The target is the cyanophage baseplate Pam3 plug gp18 domain-containing protein from *Asaia*.

Target sequence: MTGIIPLTATPYQTLNIVLDGQNIRLDVQQRRTGVYLNVWLNDVQVVAGALALTDTYIVRAAYLGLPGDFAFIDLQGSDDPDYSGFGTRWFLFYSGA

Starting nanobody, numbered sequentially along the chain: QVQLQESGGGLVQAGGSLRLSCAASGRTFSDMNFGWYRQAPGKERELVATIFSNGIPNYADSVRGRFTIARDNAKNTVYLQMNSLNPEDTAVYYCNAHRLYPASLKLEAYWGQGTQVTVSS

Modelled complex:
């Protein structure tokens, strides 16, 4: 499946979602150098501190057992995401295998 | 090649409910995702809710617990049930259909013309 994961325009947030039948906890964190993701699959952390860059998948590691991957899409250009634009300019997508 | 038409907007008092509908036509449906966005006067458009092609919904925090998105594949229609409305929900609501192509990260997106929702205090 593919679709938007709604985010709030805040520097830190944690989401608990079901993606492709798996329990995913997603931590989205604005740091000085960019937006970073932490991902837990069924309560086991499988991604720590993956940097979100424009127009590319964030995890890029199918061997970690994740059912898919995440990407930010910039609707107004091709810039890396910033928390102030969540929900308006930068949209987090999930794309399953 | 996909056309979307919203309906169900209107004027409602705070605490009330409305159900928006989005009828999809053209070459659509089962492999696309849908969403509802809203834009209040003087503000940027924001995401309200999405529903994956497999029927799993996601909500913005500001509407979680009050709004419900659903899809009816037989009628090619997506619904947004809005309960416990408050004046901050006043906006033009837009339906969106989209498909992300995973290999290229290209977004195919279609938009409706919008329906006005006004919540009076």
């Amino acid at each position: 499946m593919t679709g938007i994961i709604p985010l709030t325009a805040t520097p830190y947030q944690t989401l608990n979602i079901v993606l492709d039948g798996q329990n995913i906890r997603l931590d989205v964190q604005q740091r000085r150098t960019g937006v970073y993701l932490n991902v837990w699959l069924n309560d086991v952390q499988v991604v720590a501190g993956a940097l979100a860059l424009t127009d590319t998948y964030i995890v890029r590691a199918a061997y970690l057992g994740l059912p898919g991957d995440f990407a930010f899409i910039d609707l107004q250009g091709s810039d890396d995401p910033d928390y102030s634009g969540f929900g308006t300019r930068w949209f987090l997508f999930y794309s399953g295998a | 090649q996909v056309q979307l038409q919203e309906s169900g907007g209107g004027l409602v008092q705070a605490g009330g409910s409305l159900r928006l509908s989005c009828a999809a036509s053209g070459r659509t449906f089962s492999d696309m995702n849908f969403g509802w966005y809203r834009q209040a006067p003087g503000k940027e458009r924001e995401l309200v809710a999405t529903i994956f092609s497999n029927g799993i919904p996601n909500y913005a925090d500001s509407v979680r617990g009050r709004f419900t998105i659903a899809r009816d594949n037989a009628k090619n229609t997506v619904y947004l049930q809005m309960n416990s409305l408050n004046p901050e929900d006043t906006a033009v609501y837009y339906c969106n259909a989209h498909r992300l192509y995973p290999a290229s990260l290209k977004l195919e997106a279609y938009w409706g013309q919008g329906t006005q929702v006004t919540v009076s205090s």

All structures and binding outcomes here are predictions from modelled interfaces, not measurements.

## Variant 1: T50M

The binder bearing T50M is predicted to stick to the target less well than the baseline, which is the starting design. In CDR2, T50 rests against target I4 and hydrogen-bonds to its backbone. Methionine is longer and lacks the hydroxyl, so it may fit this spot poorly, but the variant cannot be placed reliably enough to tell.

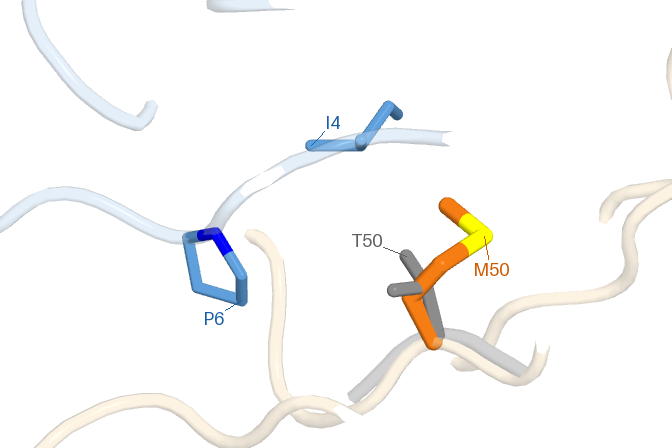
T50M near target I4 and P6, overlaid on the earlier pose, with the old side chain gray, the new one orange and target residues blue. Each close-up shows one of several predicted models, with close polar atoms joined by dashes; the text counts only contacts that most of the models share.

## Variant 2: N33S/N54E

In this binder, N33S/N54E greatly boosts predicted binding. CDR1 residue 33 hydrogen-bonds to the backbone of target T2 as either asparagine or serine, and CDR2 residue 54 lies against target M1 before and after. These unchanged contacts do not explain the gain, and neither mutation can be credited alone. Both enter the baseline.

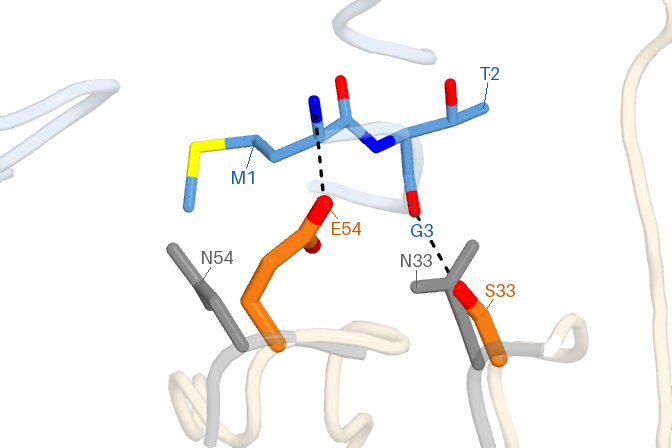
N33S/N54E beside target M1, T2 and G3.

## Variant 3: T50R/S53N

With T50R/S53N, computed binding comes out far weaker than for the baseline. R50 leaves target I4 and meets L75 instead, while CDR2 residue 53 has no stable contact in either form. The binder shifts, and its S33 loses the hydrogen bond to target T2 and its Y37 the contact with target F91. A long, charged arginine plausibly cannot fit where threonine does, although S53N may contribute.

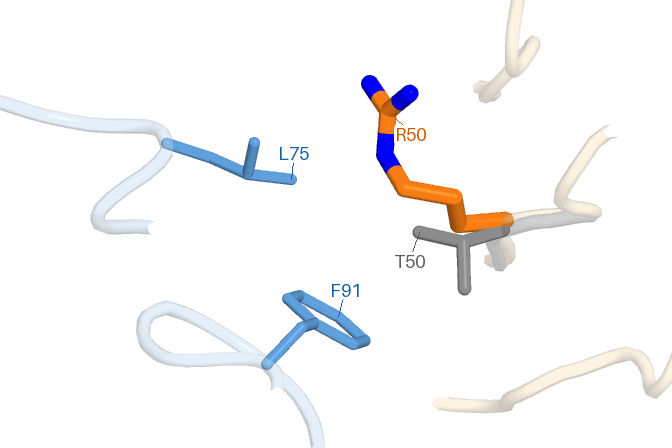
T50R with target L75 and F91, the old binder overlaid on the new pose.

## Variant 4: D31L/E54G

The binder bearing D31L/E54G is expected to hold the target more weakly than the baseline. CDR1 residue 31 makes no lasting contact as aspartate or leucine. Glycine at 54 only grazes target M1, which the glutamate rests against. Losing that side chain is the likelier cause, though the mutations are not tested separately.

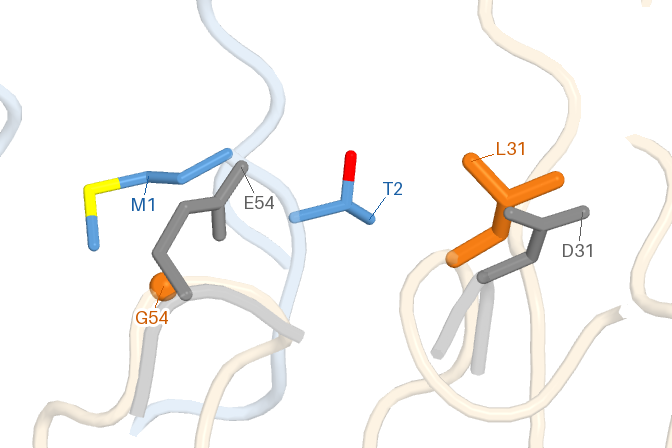
D31L/E54G with target M1 and T2.

## Variant 5: S53D

S53D boosts predicted binding and is carried into the baseline. Whereas S53 has no consistent partner, D53 lies against target M1 and hydrogen-bonds to the backbone of T2. This added hold on the target's N-terminus appears to outweigh a lost contact between framework L47 and target I4.

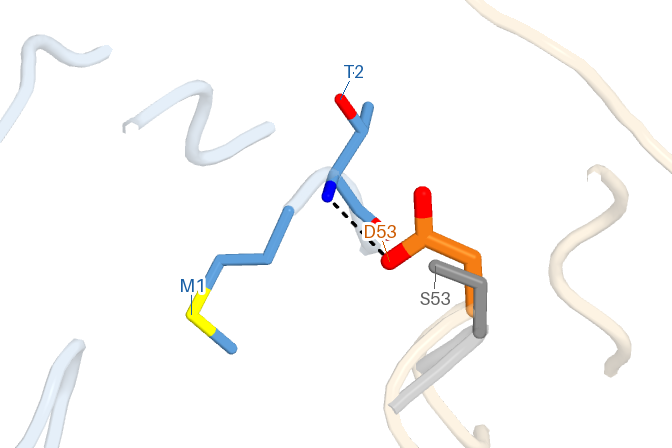
S53D beside target M1 and T2.

## Variant 6: A109S

With A109S, modelled binding is about equal to that of the baseline, which is retained. Neither side chain at this CDR3 position engages the target steadily, so the added hydroxyl presumably has nothing to offer the interface.

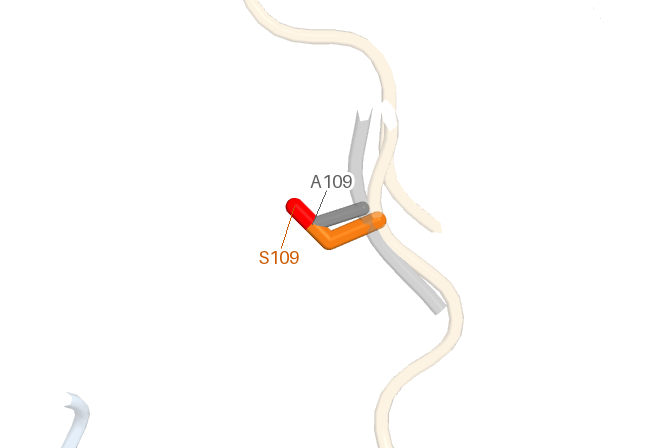
A109S, with no target residue close enough to be drawn.

## Variant 7: F52E/L107N

The binder bearing F52E/L107N is predicted to bind far worse than the baseline. F52 in CDR2 spans target M1, T2, G3, L19 and Y94, and L107 in CDR3 touches target I73 and F93. Making both polar probably strips cover from these largely hydrophobic surfaces. No dependable pose emerges, so the new contacts are unknown and the loss cannot be apportioned.

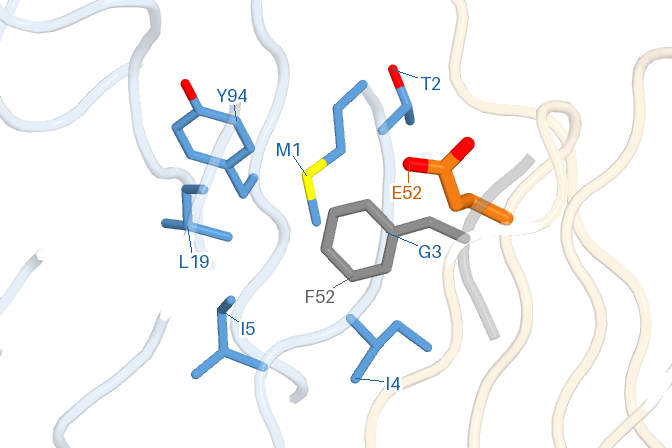
F52E near target M1 to I5, L19 and Y94.

## Variant 8: S33E/D53L

In this binder, S33E/D53L sharply reduces predicted binding. S33 and D53 both hydrogen-bond to the backbone of target T2. Glutamate may be too long to replace the serine, and a leucine side chain cannot hydrogen-bond. The variant's placement is uncertain, however, so both explanations remain conjecture.

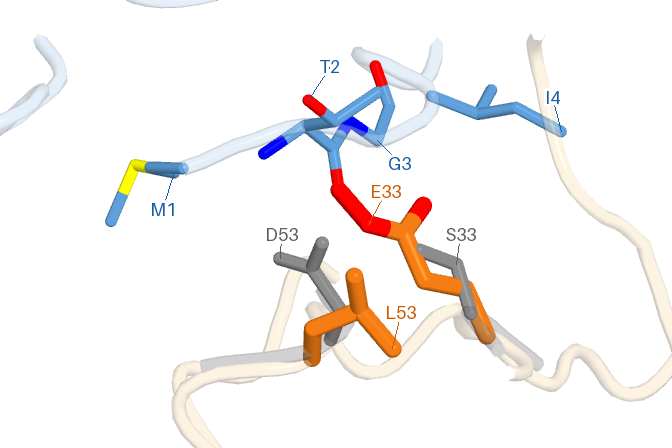
S33E/D53L near target M1, T2, G3 and I4.

## Variant 9: D53P/L105I

With D53P/L105I, computed binding falls far below the baseline. P53 gives up target M1 and the hydrogen bond to T2, which it only brushes. In CDR3, I105 keeps leucine's contacts with target D55, T56 and Y57 but exchanges A71 for F93. The pose moves, and binder S33 also loses its bond to target T2. Proline lacks both a polar side chain and a backbone NH, which may loosen this region, but either mutation could drive the loss.

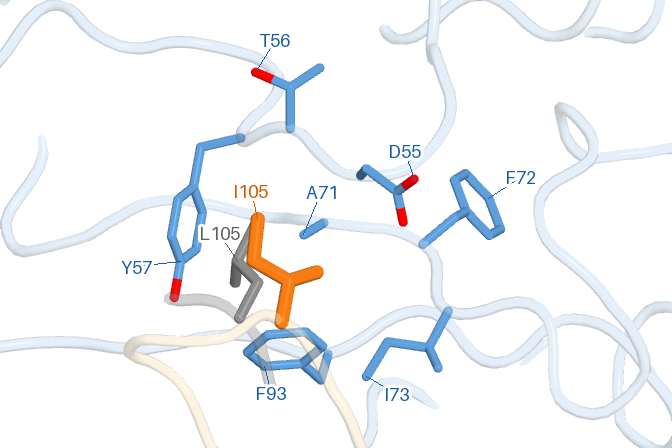
L105I among target D55, T56, Y57, A71, I73 and F93.

## Variant 10: F52W/D53T

The binder bearing F52W/D53T is expected to stick about as well as the baseline, which stays in place. W52 keeps the phenylalanine's contacts, adds target I4 and hydrogen-bonds to its backbone. T53, however, loses its hold on the target, and binder S33 and T50 lose their bonds to target T2 and I4. Gains from the larger ring may offset these losses.

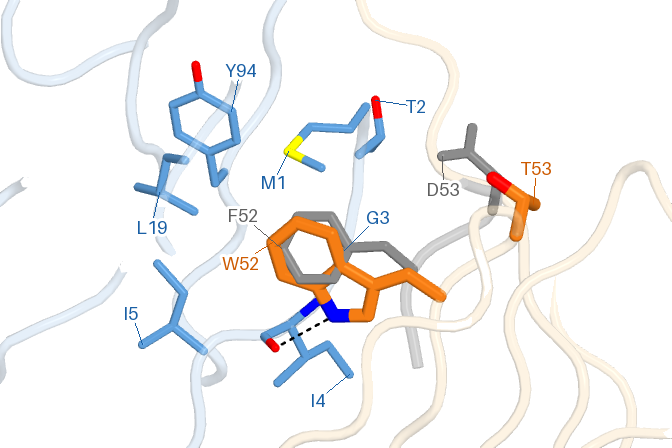
F52W/D53T with target M1 to I5, L19 and Y94.

## Variant 11: D53L/P102Y

D53L/P102Y greatly reduces modelled binding. L53 loses target M1 and the hydrogen bond to T2, retaining only a glancing contact with the latter. In CDR3, Y102 preserves proline's backbone hydrogen bond to target Y57 and adds contacts with Y57 and S95. Losing the aspartate is a plausible cause, but removing the proline may also cost something.

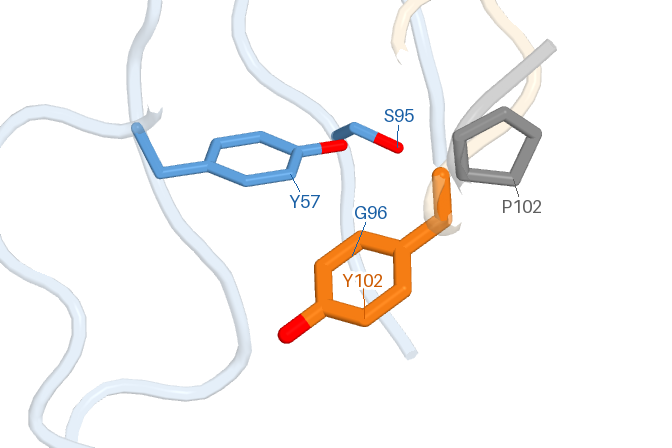
P102Y beside target Y57, S95 and G96.

## Variant 12: L107G

With L107G, predicted binding comes out far weaker than for the baseline. Leucine covers target I73 and F93, whereas glycine scarcely reaches I73 and L75. More distant contacts also disappear, including those of binder S33, Y37 and E44 with target T2, F91 and T88, respectively. This single mutation suggests that the leucine's hydrophobic bulk helps seat the whole binder.

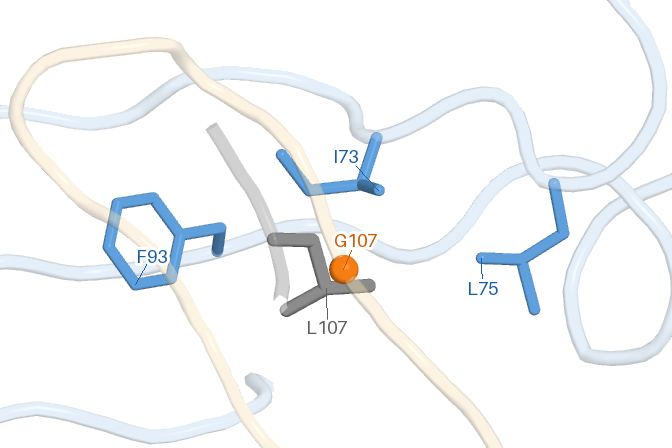
L107G near target I73, L75 and F93.

## Variant 13: P102V

The binder bearing P102V is predicted to bind less well than the baseline. The backbone hydrogen bond to target Y57 survives, so the contacts do not account for the decline. Proline may hold CDR3 in a favorable shape, which would also be consistent with the result for D53L/P102Y.

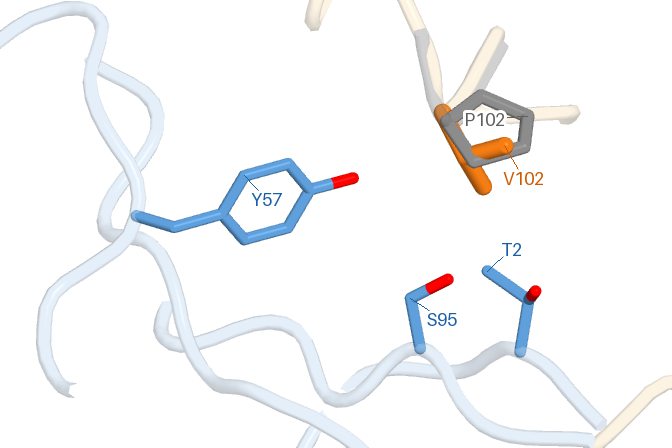
P102V with target T2, Y57 and S95.

## Variant 14: L100F/L105I

In this binder, L100F/L105I markedly reduces computed binding. In CDR3, F100 retains leucine's contacts with target T2, I73 and F93 and adds S95, while I105 loses target A71. Framework E44 and L47 also separate from target T88 and G87. Both variants containing I105 lose A71 and fare much worse, hinting that leucine's shape matters here, but neither isolates that mutation.

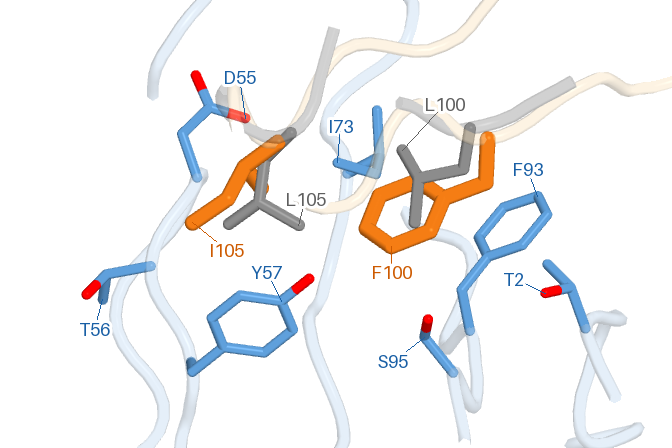
L100F/L105I among target T2, D55, T56, Y57, I73, F93 and S95.

## Variant 15: S104T

With S104T, predicted binding roughly matches the baseline, and the mutation is not kept. This CDR3 residue has no persistent target contact as serine or threonine, so the extra methyl group is probably of little consequence.

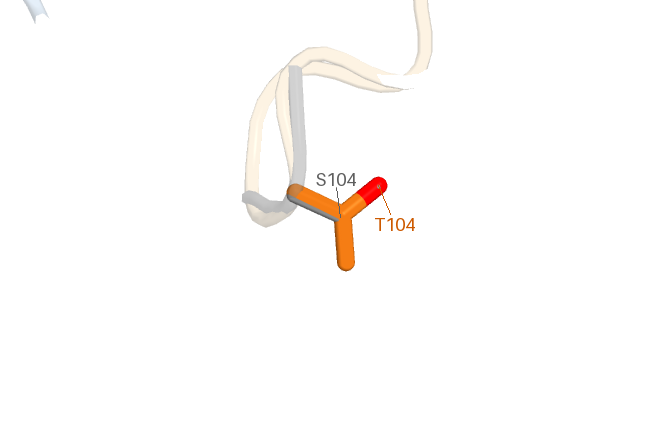
S104T, with no target residue near enough to be shown.

## Variant 16: I56V/N58G

The binder bearing I56V/N58G is expected to stick better than the baseline and replaces it. In CDR2, V56 keeps isoleucine's contact with target M1 and gains I17, while G58 retains little of asparagine's contact with target P6. The smaller residues may let the loop settle closer to the target, although their separate effects are unknown.

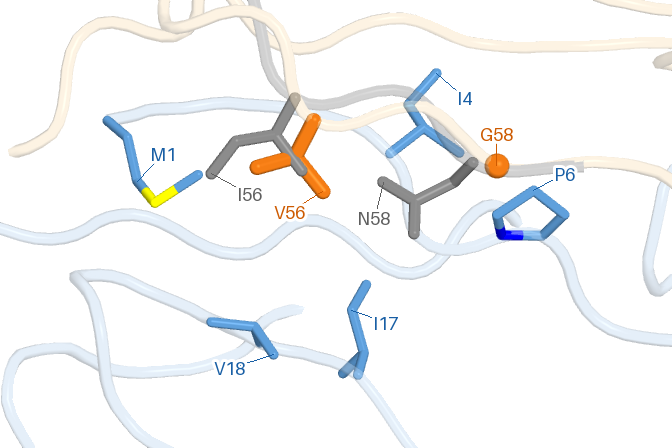
I56V/N58G with target M1, I4, P6, I17 and V18.

## Variant 17: T50I

T50I greatly reduces predicted binding. Isoleucine still touches target I4 but loses the hydrogen bond to its backbone. Binder L47 also parts from target G87 and F91, and binder D53 loses its main-chain bond with target T2. Since isoleucine is β-branched like threonine, the missing hydroxyl or added bulk is probably responsible, in keeping with the methionine and arginine variants.

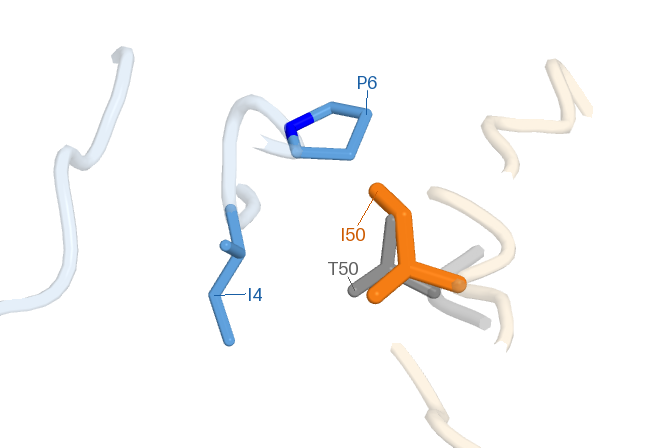
T50I beside target I4 and P6.

## The resulting design

The best design is variant 16, which carries N33S/S53D/N54E/I56V/N58G. It is predicted to bind far better than the starting nanobody, and its interface is modelled with confidence.

Final sequence: QVQLQESGGGLVQAGGSLRLSCAASGRTFSDMSFGWYRQAPGKERELVATIFDEGVPGYADSVRGRFTIARDNAKNTVYLQMNSLNPEDTAVYYCNAHRLYPASLKLEAYWGQGTQVTVSS

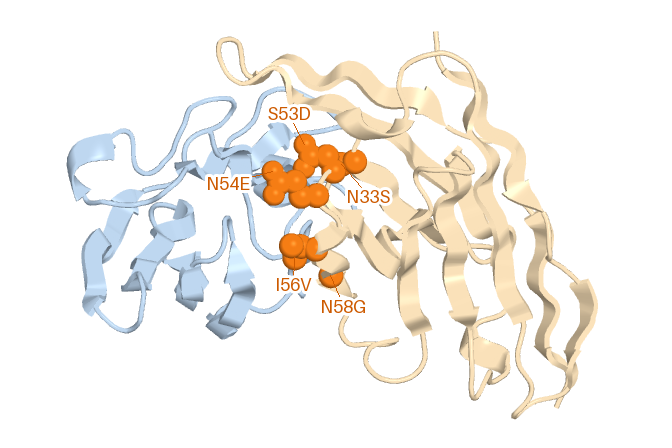
The final complex, with the target pale blue, the binder pale orange and side chains that differ from the start as orange spheres.

## What the target favors

The predictions favor a binder that grips the target's N-terminal strand through short polar side chains: S33 and D53 at the backbone of target T2, and T50 at the backbone of target I4. An aromatic residue at binder position 52 covers this strand and target L19 and Y94, with tryptophan tolerated alongside D53T. Binder E54 and V56 flank target M1, accompanied by glycine at 58. Each of these last three arrives in a paired change, and E54 sits near the like charge of target D20, so they need not be optimal.

In CDR3, the predictions favor leucine at 107 against target F93, and support keeping L100 against target I73 and F93 and L105 against target D55 to Y57 and A71. Binder H98 bridges target I4 and F93, and proline is preferred at 102, whose backbone bonds to target Y57. Framework Y37, E44, L47 and D61 complete the interface at target F91, T88, G87, P6 and T8, although none is varied.

The clearest changes to avoid, by these predictions, are larger residues lacking a hydroxyl at binder position 50, loss of the side chain at 107 and valine at 102. Paired mutations also argue against glutamate at 33 or 52, leucine or proline at 53, glycine at 54 and isoleucine at 105. Conservative changes at 104 and 109 make little predicted difference.